Antibody variants against a Streptomyces ricin B lectin domain-containing protein

Target: MAPIIPDGDYWIRNAAFEDLYVDLSGNSTAPNTPICGWELHKGANQKWHVTTTNGVNQYVIKSAAGDAFISQSDIRIYPPQIAGQPVPLQWSIEPVGENLFRIAFVYANGVITLPSNRKGTQLNLEEWIGERNQKWLFESA

Starting antibody Fv, numbered sequentially along each chain: VH: QVQLQESGAELVRPGASVKLSCKASGYTFTKNISNWVKQRPGQGLEWIGNIDSLIGFINYNQKFKDKATLTVDKSSNTAYIQLSSPTSEDSAVYYCTRWYSISEYWGQGTTLTVSA VL: DIQLTQSPALMSASPGEKVTMTCSASSSVAFAYWYQQKPRSSPKPWIYLTSTLASGVPARFSGSGSGTSYSLTISSMEAEDAATYYCQQGNISSGTFGGGTKLELK

A model of the two together, with the target as the first chain:
């Protein structure tokens, strides 16, 4: 069965804050590097290699800047934050509207959320409540 | 303001499973990571594990992964720790904690005594 | 599995004396957290994120460090500071505590 997001490179844009894209802060591949919403500049730290895995609609999302995958930060802050990590984490990418997707934990009800329109805001994990700031567009890079 | 209310002191016989509770009050926090900490009399603090009530991840100290089971009841905003097959080594004060932003809130502790 | 070693296990200080205690991690951690515990009381959060004082903590306390080496400092000992201090790694995946430093008034 063909994946709903083909393997490829993407700019990942927030549906609520439409000028903000998923951005690996400072182009750094260090563990726990913040992943934030930022205006598009098309640098390697905003380009994401989205690759299917063995599960239905399951993906890993790797930065073009290097060995940093979209993952959970291990820094003790609540809600849990989204950060680059050297070890891949699988995400379920699921349609939630016309060209809109949520990015969810495979085994839990946590979704990647941009909690504010202020550029540089770190993405976090929140319970799915269907708000537009939890919905994403995958634009071919 | 967050206030954590732990269940009352317990006296149990060896092998009798026991479940301790920790309920948040004052303000409703439905997005929490609950932690559990053990302290035996006259000894230091031991981290047991944590559980996220909404997203569902659980982390255990390897020492406790076969002893303790962490669960939550999201509807009552209550976290639980169940201790299997208790022995005298499990006699201790058990604290619950919860994170909000960067801050941590502690319950008053529950004393568990496992009789001989 | 990260282990935290606190030094010294026991120390004494006179009023006005500067106190420094350390917490060493077996591998790098992002932040250290510190707790004060007095007899018959629950631990109190004391320092968050290595250096941020919890609400109500006197300004004579400070925390510092990075990587594998962290410290708590009291610039001028007061009688009320006699307590046991614990460090904890500041990670979601693991929350190991150090063994504690007992600080006594000399």
């Amino acid at each position: 069965m063909a994946p709903i997001i083909p393997d490829g490179d993407y700019w990942i844009r927030n549906a609520a804050f439409e000028d903000l894209y998923v951005d690996l802060s400072g182009n750094s591949t260090a563990p726990n590097t913040p992943i934030c919403g930022w205006e598009l500049h098309k640098g390697a730290n905003q380009k994401w290699h989205v690759t299917t895995t063995n599960g239905v609609n399951q993906y890993v999302i790797k930065s073009a800047a290097g060995d940093a995958f979209i993952s959970q930060s291990d820094i003790r802050i609540y809600p849990p934050q989204i950060a680059g990590q050297p070890v891949p984490l699988q995400w379920s990418i699921e349609p939630v509207g016309e060209n809109l997707f949520r990015i969810a934990f495979v085994y839990a009800n946590g979704v990647i959320t941009l909690p504010s329109n202020r550029k540089g805001t770190q993405l976090n994990l929140e319970e799915w409540i269907g708000e537009r700031n939890q919905k994403w567009l995958f634009e071919s890079a | 303001q967050v206030q954590l209310q732990e269940s009352g002191a317990e006296l149990v016989r060896p092998g009798a499973s026991v479940k301790l509770s920790c309920k948040a009050s004052g303000y409703t926090f439905t997005k929490n990571i609950s932690n559990w900490v053990k302290q035996r009399p006259g000894q230091g603090l031991e981290w047991i594990g944590n559980i996220d009530s909404l997203i569902g991840f659980i982390n255990y100290n390897q020492k406790f992964k076969d002893k303790a089971t962490l669960t939550v009841d999201k509807s009552s905003n209550t976290a639980y720790i169940q201790l299997s097959s208790p022995t005298s080594e499990d006699s201790a004060v058990y604290y619950c904690t919860r994170w909000y932003s960067i801050s941590e809130y502690w319950g008053q502790g529950t004393t568990l005594t496992v009789s001989a | 599995d990260i282990q935290l070693t606190q030094s010294p296990a026991l120390m004494s200080a006179s009023p006005g004396e500067k106190v420094t205690m350390t917490c060493s991690a077996s591998s790098s951690v992002a932040f250290a957290y510190w707790y004060q515990q007095k007899p018959r009381s629950s631990p109190k959060p004391w320092i968050y994120l290595t250096s941020t004082l919890a609400s109500g903590v006197p300004a004579r306390f400070s925390g510092s460090g990075s990587g594998t080496s962290y410290s708590l400092t009291i610039s001028s000992m007061e009688a009320e500071d006699a307590a046991t201090y614990y460090c904890q790694q500041g990670n979601i995946s693991s929350g190991t505590f150090g063994g504690g430093t007992k600080l006594e008034l000399k």

All structures and binding changes here are predicted by computer, not measured.

1. How does light-chain I92→H, in CDR-L3, compare with the parent (the best design so far, here the starting antibody)? Result: Predicted binding is reduced. Isoleucine packs against target D74 and I75 and hydrogen-bonds to D74 through its backbone. Histidine only rests against target Q72, and two backbone bonds to target R76 disappear, suggesting that the ring unseats the loop.

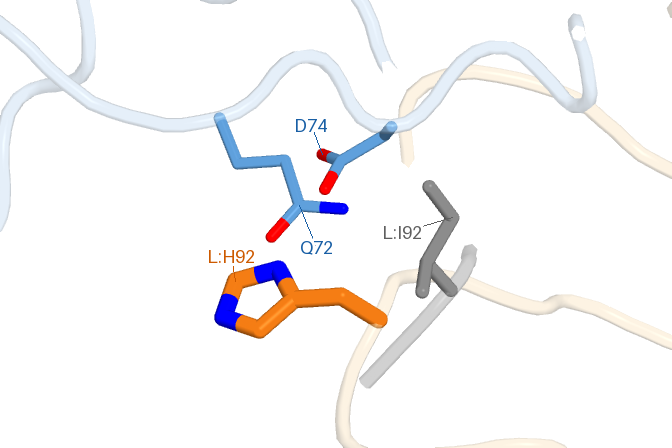
Light-chain I92→H near target Q72 and D74, with the old side chain gray, the new orange and target residues blue. The close-ups each come from a single predicted structure, whose polar contacts are dashed; the text goes by what most predictions agree on, which may be fewer bonds.

2. What does light-chain I92→E do at the same position? Result: Predicted binding is greatly reduced. Glutamate hydrogen-bonds to target Q72 but gives up isoleucine's contacts, while light-chain N91 and S93 each lose a bond to target D74. A negative charge probably sits poorly near that aspartate.

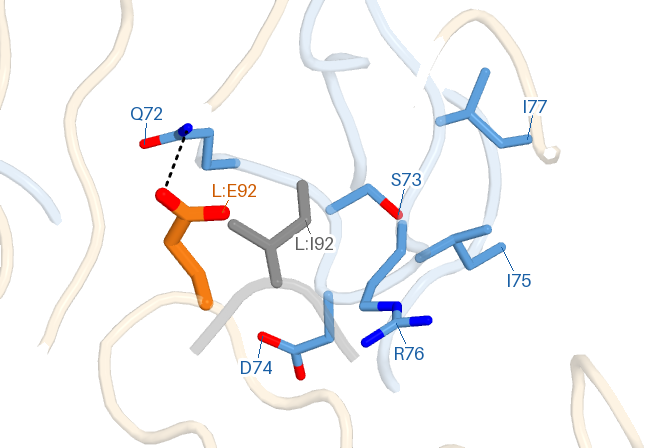
Light-chain I92→E near target Q72, D74 and R76.

3. What follows from heavy-chain W99→L and S101→G in CDR-H3, with light-chain F31→Y in CDR-L1? Result: Predicted binding is improved, and this variant becomes the parent. Tryptophan packs only against target R76, whereas the smaller leucine also reaches I77 and Y78, perhaps fitting more closely. Glycine keeps the backbone bond to target Y78, and tyrosine keeps the packing on target I75. No single change can be credited.

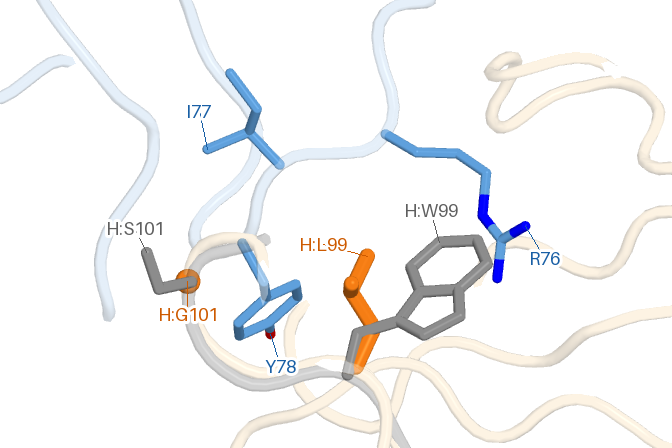
Heavy-chain W99→L and S101→G with target R76, I77 and Y78.

4. How does heavy-chain F57→N in CDR-H2 fare alongside light-chain Q88→Y and N91→Q in CDR-L3? Result: The variant is far inferior by the computed score. Light-chain Y88 replaces a hydrogen bond to target R76 with packing, possibly a poor trade around a charged group. Light-chain Q91 preserves the contacts with target D74, and heavy-chain 57 remains peripheral. The cause is not isolated.

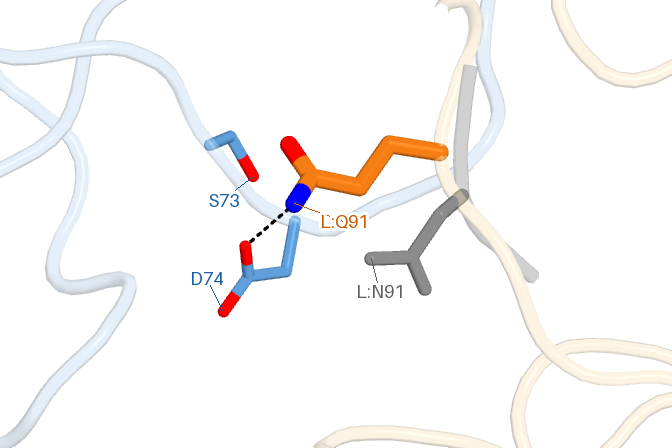
Light-chain N91→Q beside target S73 and D74.

5. What happens with heavy-chain L54→G in CDR-H2 and light-chain G90→A in CDR-L3? Result: Predicted binding is essentially unchanged, so the parent stays. Leucine's packing on target E126 and E127 goes, but heavy-chain I55 gains contact with target N109, G110 and E126, which may compensate. Alanine retains the backbone bond to target R76.

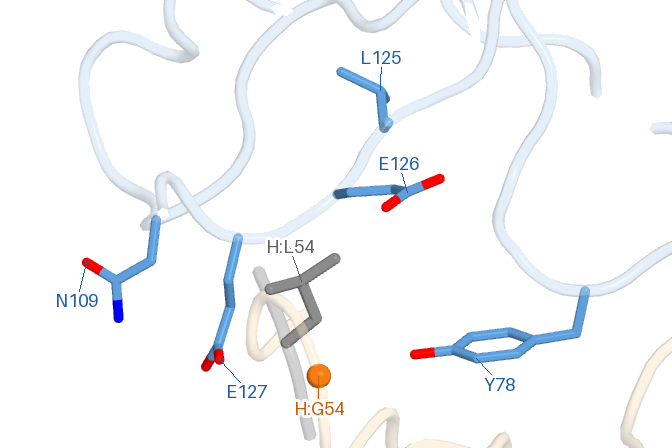
Heavy-chain L54→G near target Y78, E126 and E127.

6. What is the effect of heavy-chain N35→G in CDR-H1 with light-chain G90→F? Result: Predicted binding is sharply reduced. In the parent, heavy-chain N35 grazes target R76 and light-chain G90 bonds to its backbone. The variant cannot be placed reliably on the target. Phenylalanine may crowd a spot that accepts alanine, though losing the asparagine could also matter.

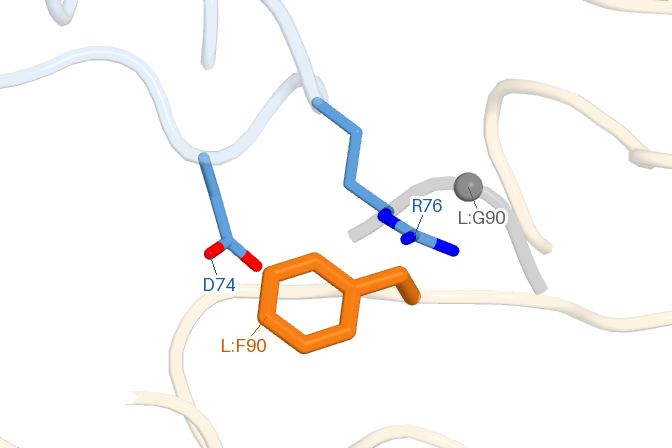
Light-chain G90→F, overlaid on the parent's pose, with target D74 and R76.

7. How do heavy-chain L54→Y and E104→Q, the latter in CDR-H3, perform with light-chain I92→T? Result: By the computed score, the variant is much inferior. Uncharged glutamine loses the salt bridge to target R76. Threonine gives up isoleucine's packing and bonds, merely brushing target D74, while tyrosine contacts target E127 but not E126. Any of these losses could contribute.

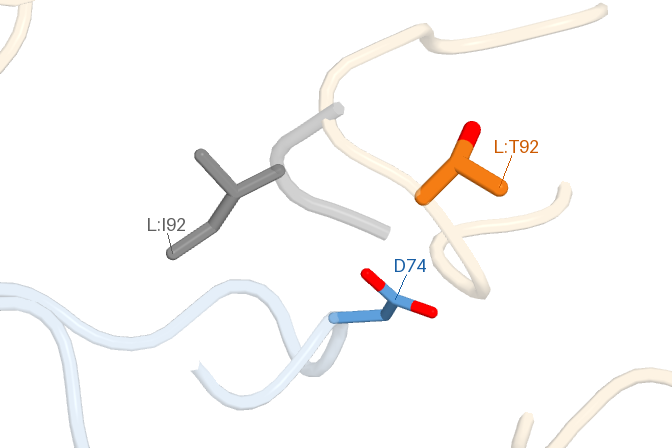
Light-chain I92→T beside target D74.

8. What does heavy-chain F57→Y do alone? Result: Predicted binding is reduced. Both rings only skim target Q72, with tyrosine also near L89, and heavy-chain I55 loses its packing on target A108. These small differences do not clearly explain the decline.

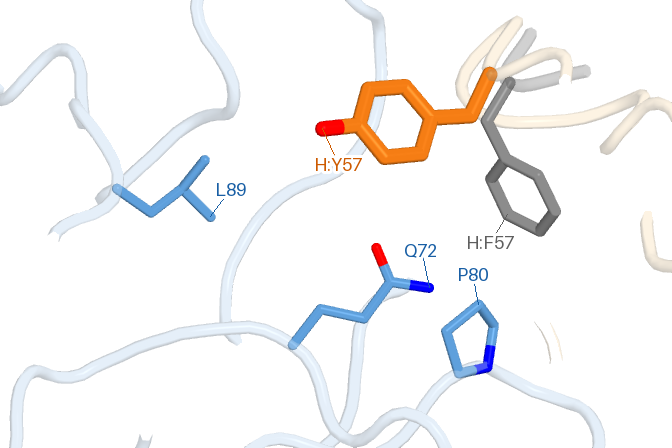
Heavy-chain F57→Y near target Q72, P80 and L89.

9. What comes of heavy-chain G101→Y with light-chain S93→G in CDR-L3? Result: Predicted binding is greatly reduced, and no dependable bound arrangement emerges. In the parent, heavy-chain G101 bonds backbone to backbone with target Y78, an approach that may leave room for serine but not tyrosine. Light-chain G93 also lacks the hydroxyl that bonds to target D74, so responsibility is uncertain.

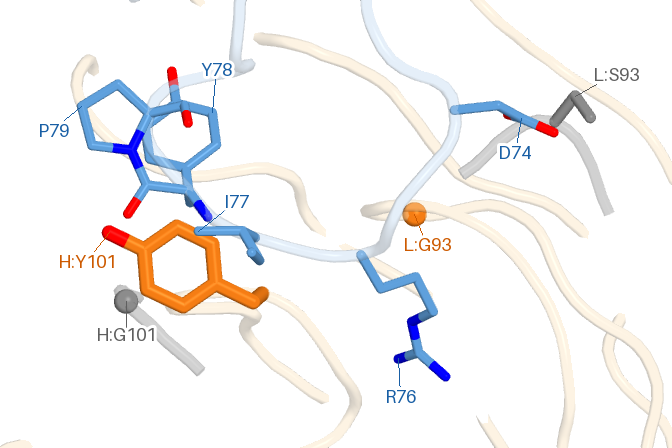
Heavy-chain G101→Y and light-chain S93→G, overlaid on the parent's pose, with target D74, R76 and Y78.

10. How do heavy-chain L54→G and F57→Y behave together? Result: The variant is superior by the computed score and becomes the parent. Position 57, previously peripheral, now packs against target F105, Y107 and A108. Heavy-chain I55 gains packing on target N109 and G110, plus a backbone bond to N109. Since tyrosine alone is unfavorable, glycine probably supplies the room or flexibility for CDR-H2 to resettle.

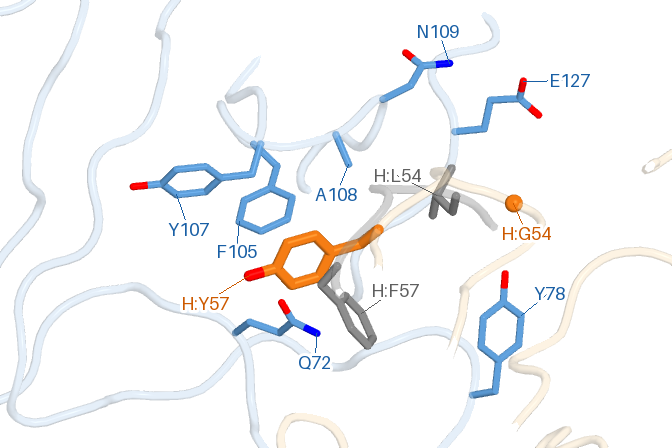
Heavy-chain L54→G and F57→Y with target F105, Y107, A108 and E127.

11. What do light-chain N91→T and I92→V do? Result: Predicted binding is about the same, and neither change is kept. Light-chain positions 91 to 93 lose their hydrogen bonds to target D74, but threonine still packs against it and valine retains contact with target R76 and P80. Branched, nonpolar packing may matter more here than those bonds.

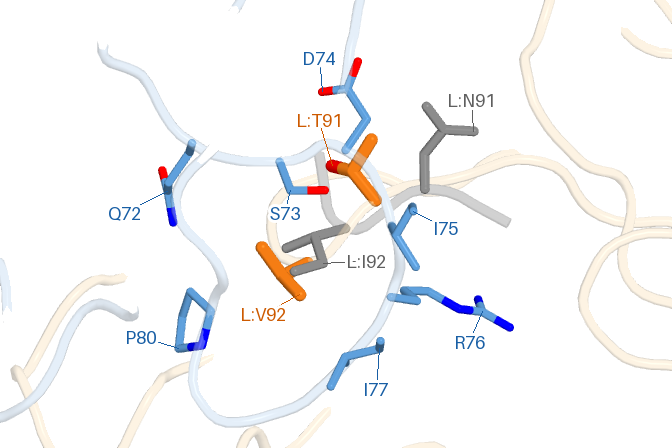
Light-chain N91→T and I92→V near target D74, R76 and P80.

12. How does light-chain Y33→V in CDR-L1 fare with light-chain S93→D? Result: Predicted binding is roughly unchanged, leaving the parent in place. Tyrosine contacts target R76 and serine bonds to target D74, whereas neither replacement touches the target consistently. New backbone bonds from light-chain N91 and S94 to target R76 may offset these and neighboring losses.

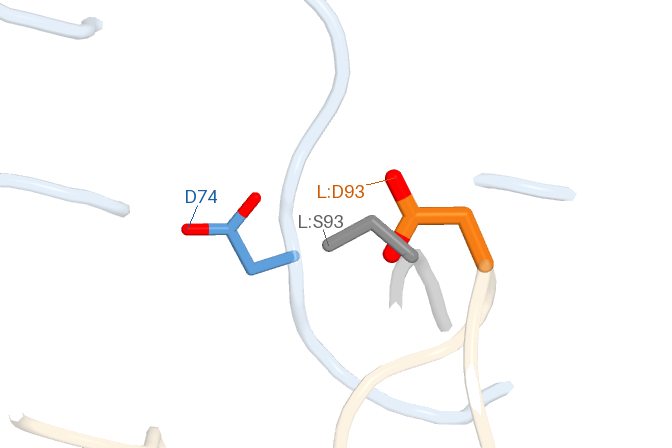
Light-chain S93→D near target D74.

13. What follows from heavy-chain G54→L with light-chain Q88→H and I92→F? Result: This variant is far inferior by the computed score. Histidine keeps a hydrogen bond to target R76, while phenylalanine packs widely but loses the bonds to target D74. Leucine returns to target E127, and heavy-chain K31 loses its salt bridge there. Added bulk may disturb either loop.

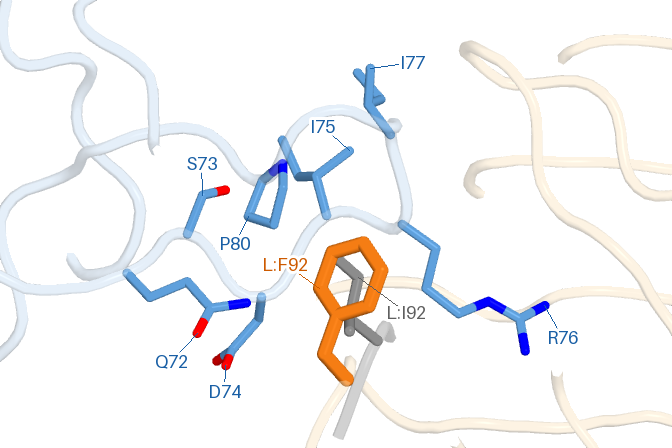
Light-chain I92→F near target Q72, R76, I77 and P80.

14. What is the effect of heavy-chain I102→T in CDR-H3? Result: Predicted binding is improved, making this the parent. Both isoleucine and the smaller, polar threonine lie at the fringe of target R76 and I77. Heavy-chain I55 gains packing on target E127, but the light chain loses hydrogen bonds, so the contacts leave the gain unexplained.

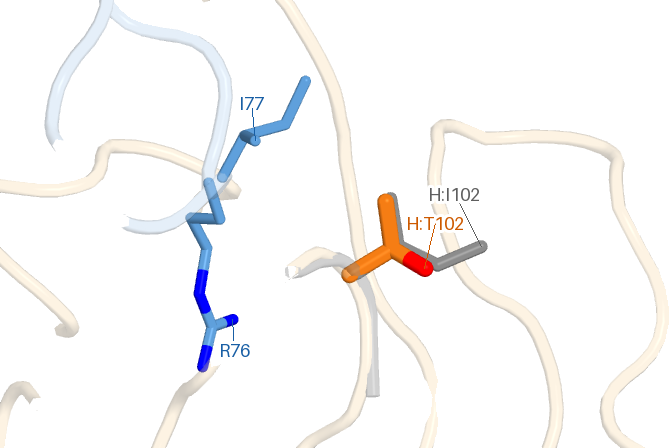
Heavy-chain I102→T beside target R76 and I77.

15. How does light-chain I92→R compare? Result: Predicted binding is reduced. Arginine keeps the backbone bond to target D74 and packing on R76 and P80, adding a hydrogen bond to Q72 but losing the packing on D74. A long, charged side chain apparently suits this spot less well than isoleucine.

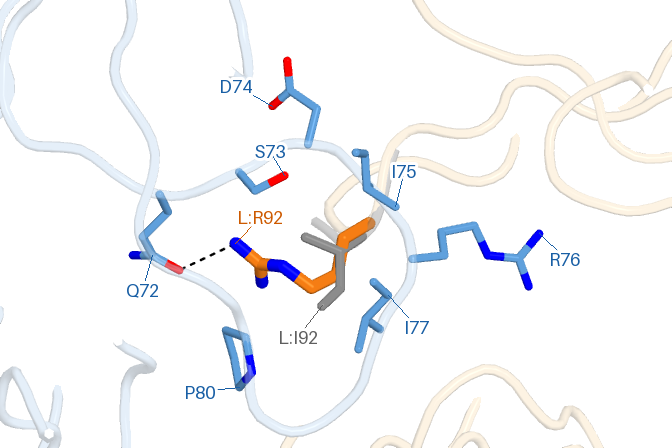
Light-chain I92→R near target Q72, D74, R76 and P80.

The best design is variant 14, with predicted binding greatly improved over the start. It carries heavy-chain L54→G, F57→Y, W99→L, S101→G and I102→T, and light-chain F31→Y.

Final sequence: VH: QVQLQESGAELVRPGASVKLSCKASGYTFTKNISNWVKQRPGQGLEWIGNIDSGIGYINYNQKFKDKATLTVDKSSNTAYIQLSSPTSEDSAVYYCTRLYGTSEYWGQGTTLTVSA VL: DIQLTQSPALMSASPGEKVTMTCSASSSVAYAYWYQQKPRSSPKPWIYLTSTLASGVPARFSGSGSGTSYSLTISSMEAEDAATYYCQQGNISSGTFGGGTKLELK

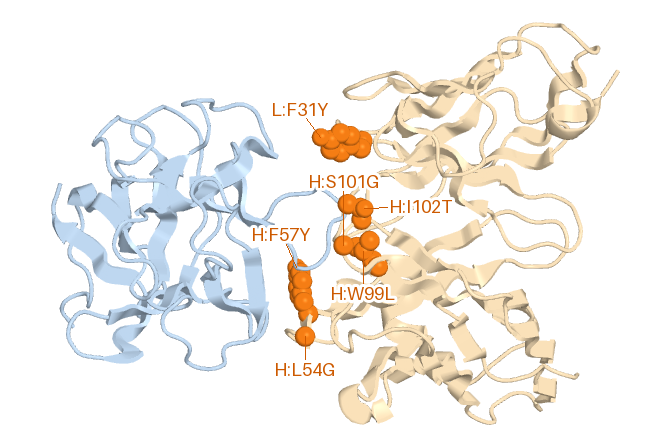
The final complex, with the target pale blue, the antibody pale orange and changed side chains as orange spheres.

The predictions favor a binder that surrounds the target's D74–P80 loop. Target R76 takes an acidic partner at heavy-chain 104 and a hydrogen-bonding one at light-chain 88. Target Y78 is held by heavy-chain K31, I33, D52, L99 and Y100 and the backbone of G101. Light-chain 92 prefers a branched, nonpolar residue, and heavy-chain 102 prefers threonine to isoleucine. On the neighboring target surface, F105, Y107 and A108 suit heavy-chain Y57 when paired with G54, heavy-chain I55 packs around N109, and E127 pairs with heavy-chain K31 and K74. The predictions argue against charged or aromatic residues at light-chain 92 and, less certainly because those changes come in combinations, against bulk at light-chain 90 or heavy-chain 101 and loss of the charge at heavy-chain 104.